# Changing a nanobody's loops against a DUF4878 domain-containing protein

Target, a DUF4878 domain-containing protein from Verrucomicrobiales: MKYIQLLITLLLSGTSVLADKNEEISKHPATQVTFSYLKNAMGQDWEKAANLIEPLSLENLKTRYILKIKASSTFDEEIARVRKVDCANLREVEKLEPLDFYVRYHKGVQQRFKVDQEILDKILASLGVKLLSLAQDTVGGKEYCHILVRTRHSNGDKQISALDLVSLIKIDGTWKVTLNAQQPVVKKVESPPK

Starting nanobody (VHH): QVQLVESGGGLVQAGDSLRLSCAASGRTFDTQAIGWFRQALGKEREFVAVIIWSLGMTYYTDSVKGRFTISRDNAKNTVYLQMNSLKPEDTAVYYCARFDGSFGSSLDSEFDYQYWGQGTQVTVSS

Structure prediction before any mutation:
Amino acid sequence: MKYIQLLITLLLSGTSVLADKNEEISKHPATQVTFSYLKNAMGQDWEKAANLIEPLSLENLKTRYILKIKASSTFDEEIARVRKVDCANLREVEKLEPLDFYVRYHKGVQQRFKVDQEILDKILASLGVKLLSLAQDTVGGKEYCHILVRTRHSNGDKQISALDLVSLIKIDGTWKVTLNAQQPVVKKVESPPK
Amino acid sequence: QVQLVESGGGLVQAGDSLRLSCAASGRTFDTQAIGWFRQALGKEREFVAVIIWSLGMTYYTDSVKGRFTISRDNAKNTVYLQMNSLKPEDTAVYYCARFDGSFGSSLDSEFDYQYWGQGTQVTVSS
Repeated sequence: MKYIQLLITLLLSGTSVLADKNEEISKHPATQVTFSYLKNAMGQDWEKAANLIEPLSLENLKTRYILKIKASSTFDEEIARVRKVDCANLREVEKLEPLDFYVRYHKGVQQRFKVDQEILDKILASLGVKLLSLAQDTVGGKEYCHILVRTRHSNGDKQISALDLVSLIKIDGTWKVTLNAQQPVVKKVESPPK
Repeated sequence: QVQLVESGGGLVQAGDSLRLSCAASGRTFDTQAIGWFRQALGKEREFVAVIIWSLGMTYYTDSVKGRFTISRDNAKNTVYLQMNSLKPEDTAVYYCARFDGSFGSSLDSEFDYQYWGQGTQVTVSS
């Protein structure tokens, strides 16, 4: 425990140099993007988190949600889904920029938008991230990185731990978080049967 | 649309073994990880195990380590949960779920999984 907390704290501060495999993978540019992404999401700074995500992933997330709205069984279900992203109707959802959609989506899903800033500050101050594994792969000419971490933070007297997987894609020399990387590329001409 | 179908549940005696299957349909490239969760009567659904395609790694909740093994058969697009040395405390409905990162990054949080099977009952009598 003490060793894990020291390692996480030093990685977040950028002052630690690890003497083995962990040192090499902790310096990987994708690891730094991963830590920033997780910190921003934990602090509910969804705009900063979204800026670390590849644009195609944001577009695909929006497209998937629009399909979910269209597949609603009742009008009440459709309206609930539209209102979750702070819109009045489906056309408003369709017109959202993908980044704005992402921000509205997470606020609506987590319903933590009014969390006391003092609580968020304490969570972030206690946040520890331990790198567990990194794998790099090339699929279809695209470079991917998959990073597994353990996060820990305090919420009151409780210690909260999670096992987090973040996948990244390299775009124009820069690592970006990729969500749902296995989804088809933007905008299919053919639609599935309705 | 990805569909997940669990099978292999049933009534067994303490100490017995049982293998659950999670067959995924649809696009096989959709899956970064498959997790197993369970829910006992009157309790919250809890994480059991996860297999991570991209890393070739598996993780387990402490209460099942050494007794449960998660594995996959890529040709059949199926994930298995081998459950050995079963205890009455393992009695629950077992669910498999697909993780793709879109709802969050936590592999051991049920709220970060998008697609769920219908569940299969496992009952362990003493």

The site centres on target strands bearing L132, S133, A135, H146, L148, R150 and residues 161–167, flanked by helical L61 and R64 and a loop spanning L179 to P184. The binder's CDR2 covers the strands' leucines, while its CDR3 pairs backbone to backbone with target L163 and L165. Numbering runs sequentially along each chain, without an antibody scheme.

All structures and outcomes here come from computation, not measurement. Each candidate is compared with the parent sequence, the best design up to that point. Changes always refer to binder residues.

## Candidate 1: F29Y + S105D

The modelled interface deteriorates sharply, and no reliable complex emerges. In the parent, CDR3's S105 hydrogen-bonds to target D164 and pairs with the backbone of L165. Aspartate would bring two negative charges together, a plausible cause, although the change at F29, a CDR1 residue grazing the target loop, may contribute.

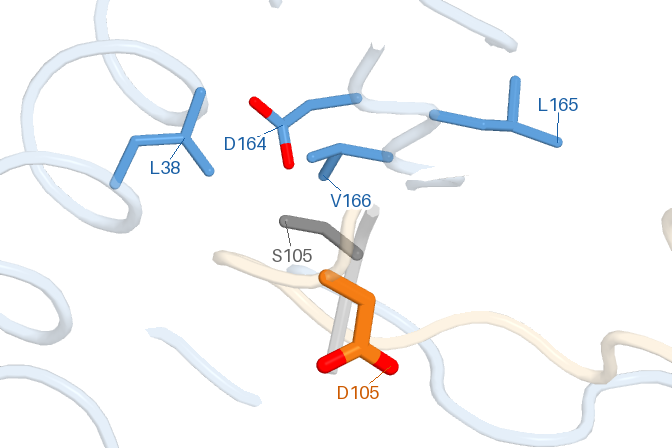
S105D, overlaid on the parent's pose near target D164 and L165, with the old side chain gray, the new one orange and target residues blue. Only one of the repeated predictions is pictured each time, with dashes for its possible hydrogen bonds; the text counts only contacts that most of the models share.

## Candidate 2: Q32W + I52F + S106M + Y115Q

This candidate scores far below the parent and cannot be placed with confidence. CDR2's I52 normally rests against target L148 and L165, with Q32 nearby, so two added aromatic rings may crowd that patch. Methionine also lacks the hydroxyl that S106 offers target D164.

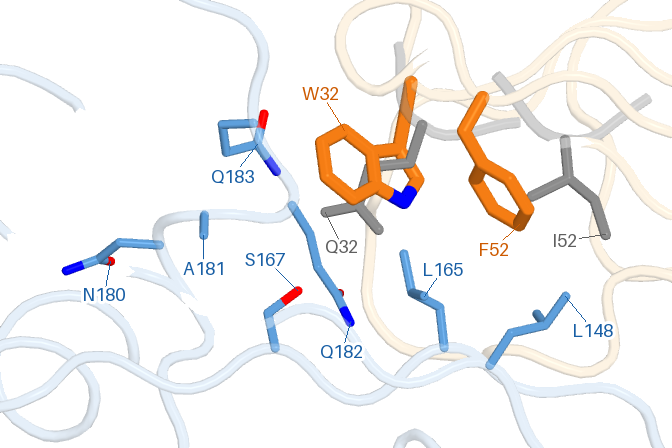
Q32W and I52F beside target L148, L165 and A181.

## Candidate 3: F29N + L55R + Y59R + S105G

A large predicted loss follows, with no dependable binding geometry. In CDR2, L55 covers target S133, A135, H146 and L148, and Y59 covers L132, L148 and L163. Charged arginines probably suit this largely nonpolar surface poorly, and glycine removes the side chain that bonds to target D164.

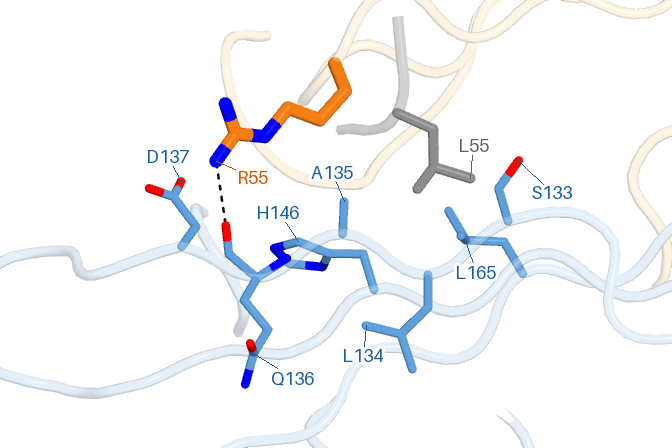
L55R near target S133, A135 and H146.

## Candidate 4: F99V + S102R + F103L + Y115N

These CDR3 changes are predicted to destabilize the complex. Valine no longer reaches target L165 as F99 does, R102 and N115 find no lasting partner, and position 103 trades target Y105 for L179. The binder repositions and loses several CDR2 contacts, including I52 with target L148. Reduced cover of the target's leucines may explain the result.

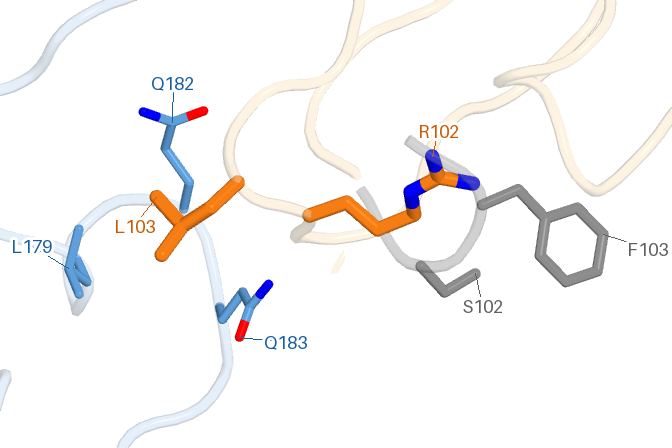
F103L and S102R near target L179, Q182 and Q183, with the parent overlaid on the new pose.

## Candidate 5: T31D + S54M + S106D + Y115F

The candidate falls far below the parent, leaving its placement uncertain. S106 hydrogen-bonds to target D164, so an aspartate here could be repelled, as proposed for position 105. Methionine also adds bulk where S54 meets target H146. Neither effect is isolated.

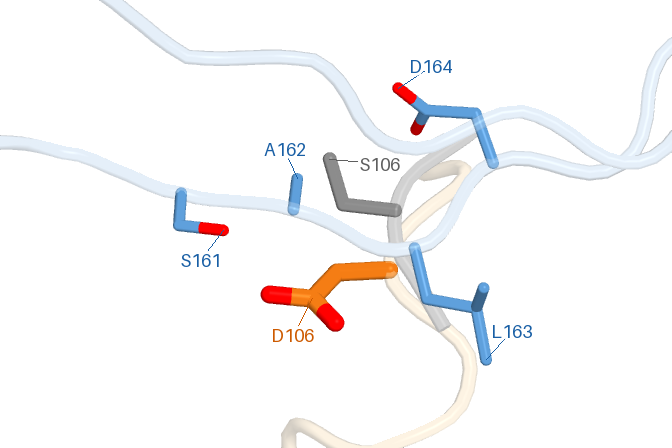
S106D beside target A162, L163 and D164.

## Candidate 6: M57L + D108E

The modelled interface improves, and this pair is carried forward as the new parent sequence. Glutamate, one methylene longer than aspartate, forms a salt bridge with target R150 while keeping the hydrogen bond to the L163 backbone. That extra reach is the likeliest explanation, since L57 only brushes target S133 and L148, but the changes are not tested separately. Binder S106 loses its hydrogen bonds to target D164, suggesting that they are dispensable.

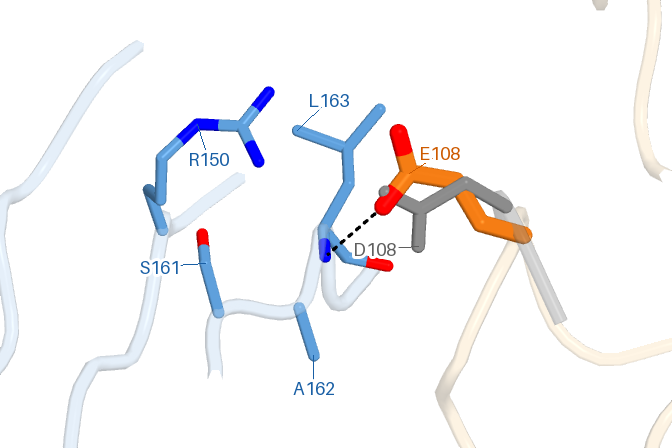
D108E with target R150 and L163.

## Candidate 7: D100L + Y115E

This candidate is predicted to bind more weakly. CDR3's D100 forms a salt bridge with target R64, whereas leucine merely skims R64 and L179. E115 supplies no replacement bridge and loses the tyrosine's faint contact with R64. The missing ion pair probably accounts for the loss.

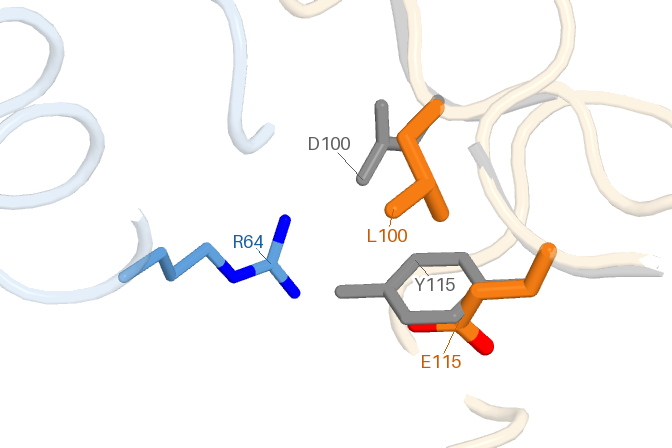
D100L and Y115E near target R64.

## Candidate 8: T31S + F103L + S105G + L107I

The predicted loss is large. The binder moves, and L103 settles among target I53, L61, V177, T178 and L179. G105 and I107 retain their backbone pairing, but the hydrogen bond from position 105 to target D164 disappears, as do those from binder Q32 and E108 to the target backbone. The new hydrophobic contacts apparently fail to compensate.

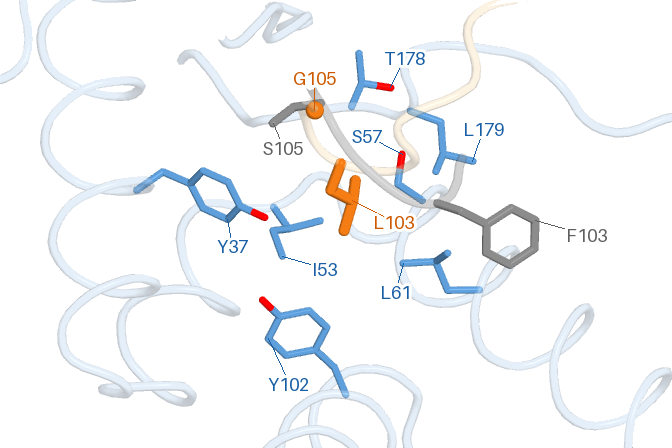
F103L and S105G with target Y37, I53, L61 and L179, the parent overlaid on the new pose.

## Candidate 9: F29Y + T31I + Q32W + L55R

The modelled interface deteriorates severely, with no trustworthy arrangement of the chains. In this parent, CDR1's Q32 hydrogen-bonds to target S167 and the A181 backbone, a pattern tryptophan is unlikely to reproduce. L55R again puts charge on the CDR2 patch. Either could be responsible.

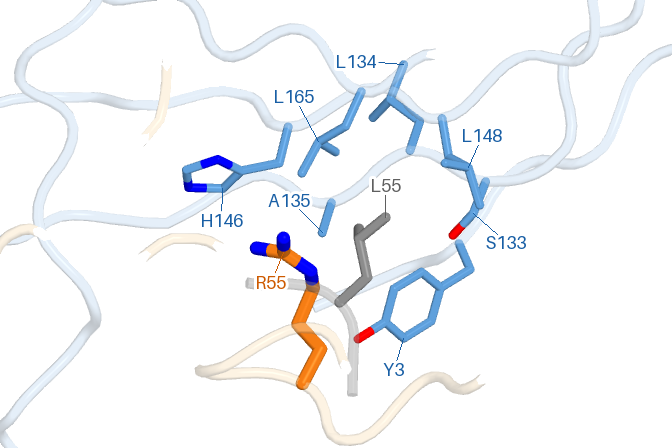
L55R, overlaid on the parent's pose, near target A135, H146 and L148.

## Candidate 10: S54R + L57F + Y59V + F103Y

Much weaker binding is predicted, despite attractive new contacts. R54 forms a salt bridge with target D137, F57 spreads across the strands, and Y103 meets target L61 and H106. However, V59 retains only L163 of the tyrosine's three target leucines, and the displaced binder loses the contact between I52 and target L148. The larger side chains may gain their contacts at the expense of the original fit.

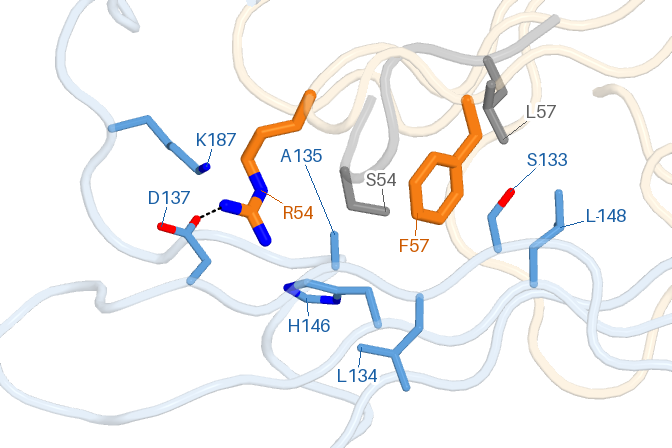
L57F and S54R with target A135, D137, H146 and L148.

## Candidate 11: D30G + G101P + F103L + Y115I

This combination scores above the parent and replaces it. In CDR3, proline lies against target L179, which glycine scarcely reaches, and its ring may also stiffen the loop. G30 touches the target loop only lightly, while L103 and I115 have no persistent partner. Binder Q32 exchanges its hydrogen bond to target A181 for contact with H146. Proline is a plausible source of the gain, though no candidate isolates it.

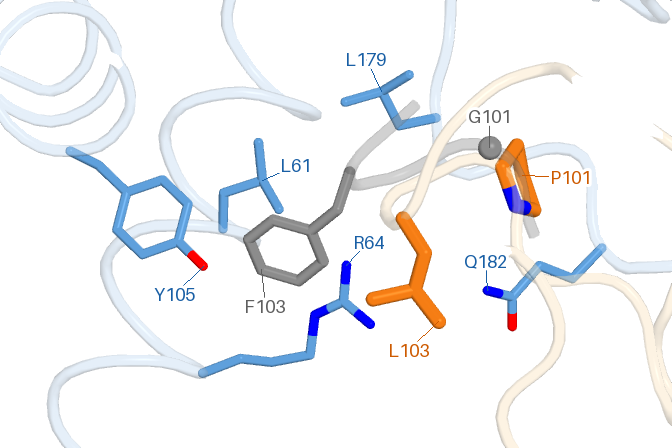
G101P and F103L near target L61, Y105 and L179.

## Candidate 12: G30S + Q32N + A33S + L107F

These changes are predicted to destabilize the complex greatly. F107 keeps the leucine's contacts with target L163 and L165 and adds L148, while the shorter N32 leaves target H146. The binder reorients, separating I52 from target L165 and L55 from S133 and L134. The ring may intrude on the surface that CDR2 needs.

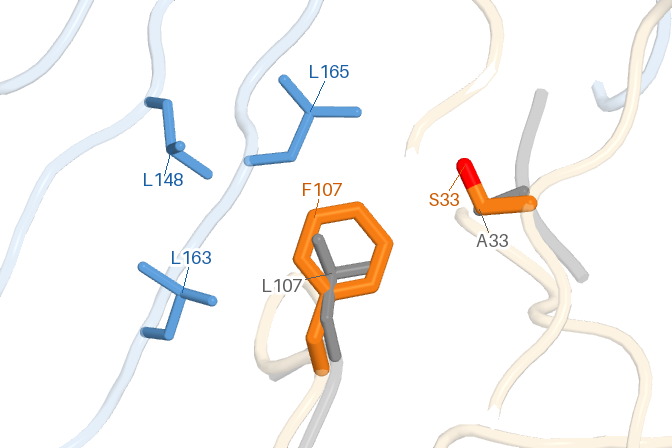
L107F and A33S near target L148, L163 and L165.

## Candidate 13: Q32L + S105R

The modelled interface is essentially unchanged, so the parent sequence stays. R105 forms a salt bridge with target D164, reaches L38 and preserves the backbone pairing. L32 moves from target H146 to L165 and A181, and the binder adjusts its position. Position 105 thus appears to tolerate a large side chain that complements D164, although the new contacts bring no net predicted benefit.

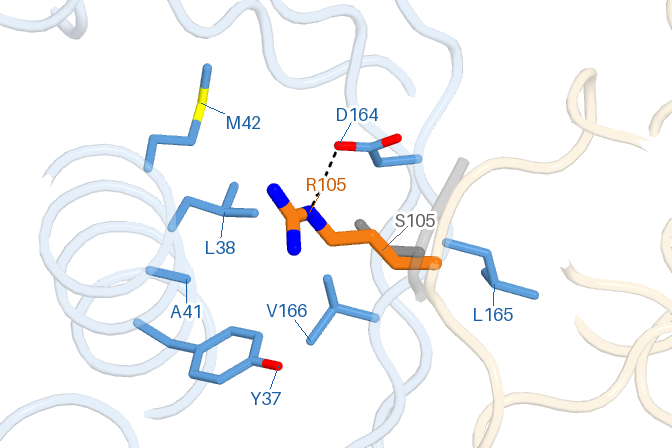
S105R with target L38, D164 and L165.

## Candidate 14: T31G + Q32R + Y59H + P101F

The candidate scores far lower, and its docking is unresolved. It replaces the proline against target L179, puts a charge beside H146, and substitutes a smaller, more polar ring for the tyrosine covering L148 and L163. Any of these could matter.

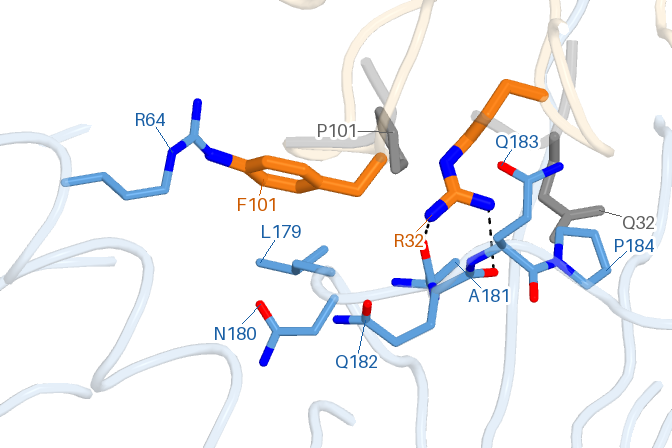
Q32R and P101F near target R64, L179 and A181.

## Candidate 15: F29L + L55Y + Y59S + P101T

A steep predicted loss results, without a credible model of the complex. The parent's L55 fits among target residues 133–135, H146 and L148, where tyrosine may be too large. Serine is probably too short to cover the leucines beneath Y59, and the proline is lost too.

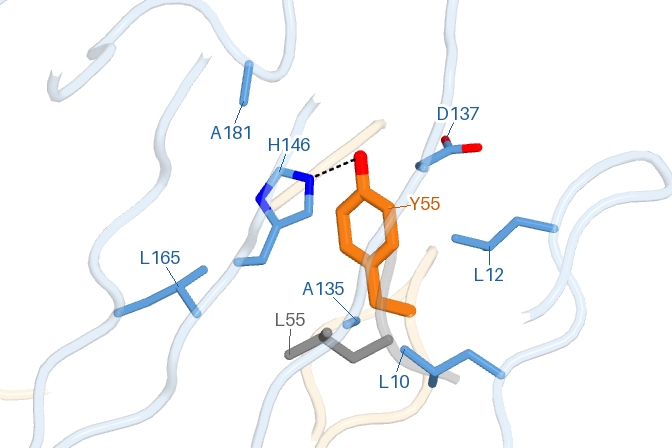
L55Y near target A135, D137 and H146.

## Candidate 16: Q32Y + I52E

This pair is predicted to bind much more weakly. E52 still touches target L165 but loses L148, and Y32 leaves H146 for A181. Binder L55 and F99 also lose their contacts with target L148 and L165, respectively, while T31 gains a hydrogen bond to the Q182 backbone. A carboxylate on this hydrophobic patch is the likelier culprit, though the tyrosine may share responsibility.

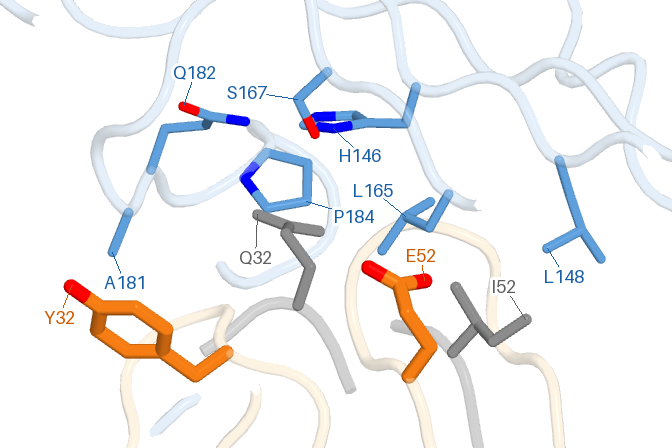
Q32Y and I52E with target H146, L148, L165 and A181.

## The resulting design

The best design is candidate 11, which combines M57L + D108E with D30G + G101P + F103L + Y115I. It scores far above the starting nanobody, and its interface is predicted with confidence.

Final sequence: QVQLVESGGGLVQAGDSLRLSCAASGRTFGTQAIGWFRQALGKEREFVAVIIWSLGLTYYTDSVKGRFTISRDNAKNTVYLQMNSLKPEDTAVYYCARFDPSLGSSLESEFDYQIWGQGTQVTVSS

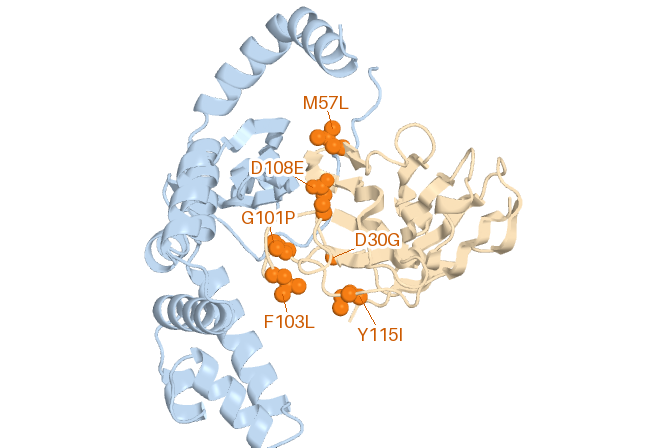
The final complex, with the target pale blue, the binder pale orange and side chains that differ from the start as orange spheres.

## What this target wants

The predictions favor hydrophobic cover of target L148, L163 and L165 by binder I52, L55, Y59, F99 and L107. Every candidate altering one of these scores lower, though always with other changes present. Aliphatic side chains appear to suit 52, 55 and 107, and aromatic ones 59 and 99.

In CDR3, the models favor backbone pairing through 105 and 107, with serine or arginine at 105 to engage target D164. They also favor acids that reach the target's arginines, D100 for R64 and E108 for R150, and proline at 101 against L179.

The predictions argue against charge at 52, 55 or 59, extra bulk at 32, 52, 55 or 107, and acids at 105 or 106 facing target D164. New contacts tend to be a poor bargain in these models when they displace CDR2 from the strands.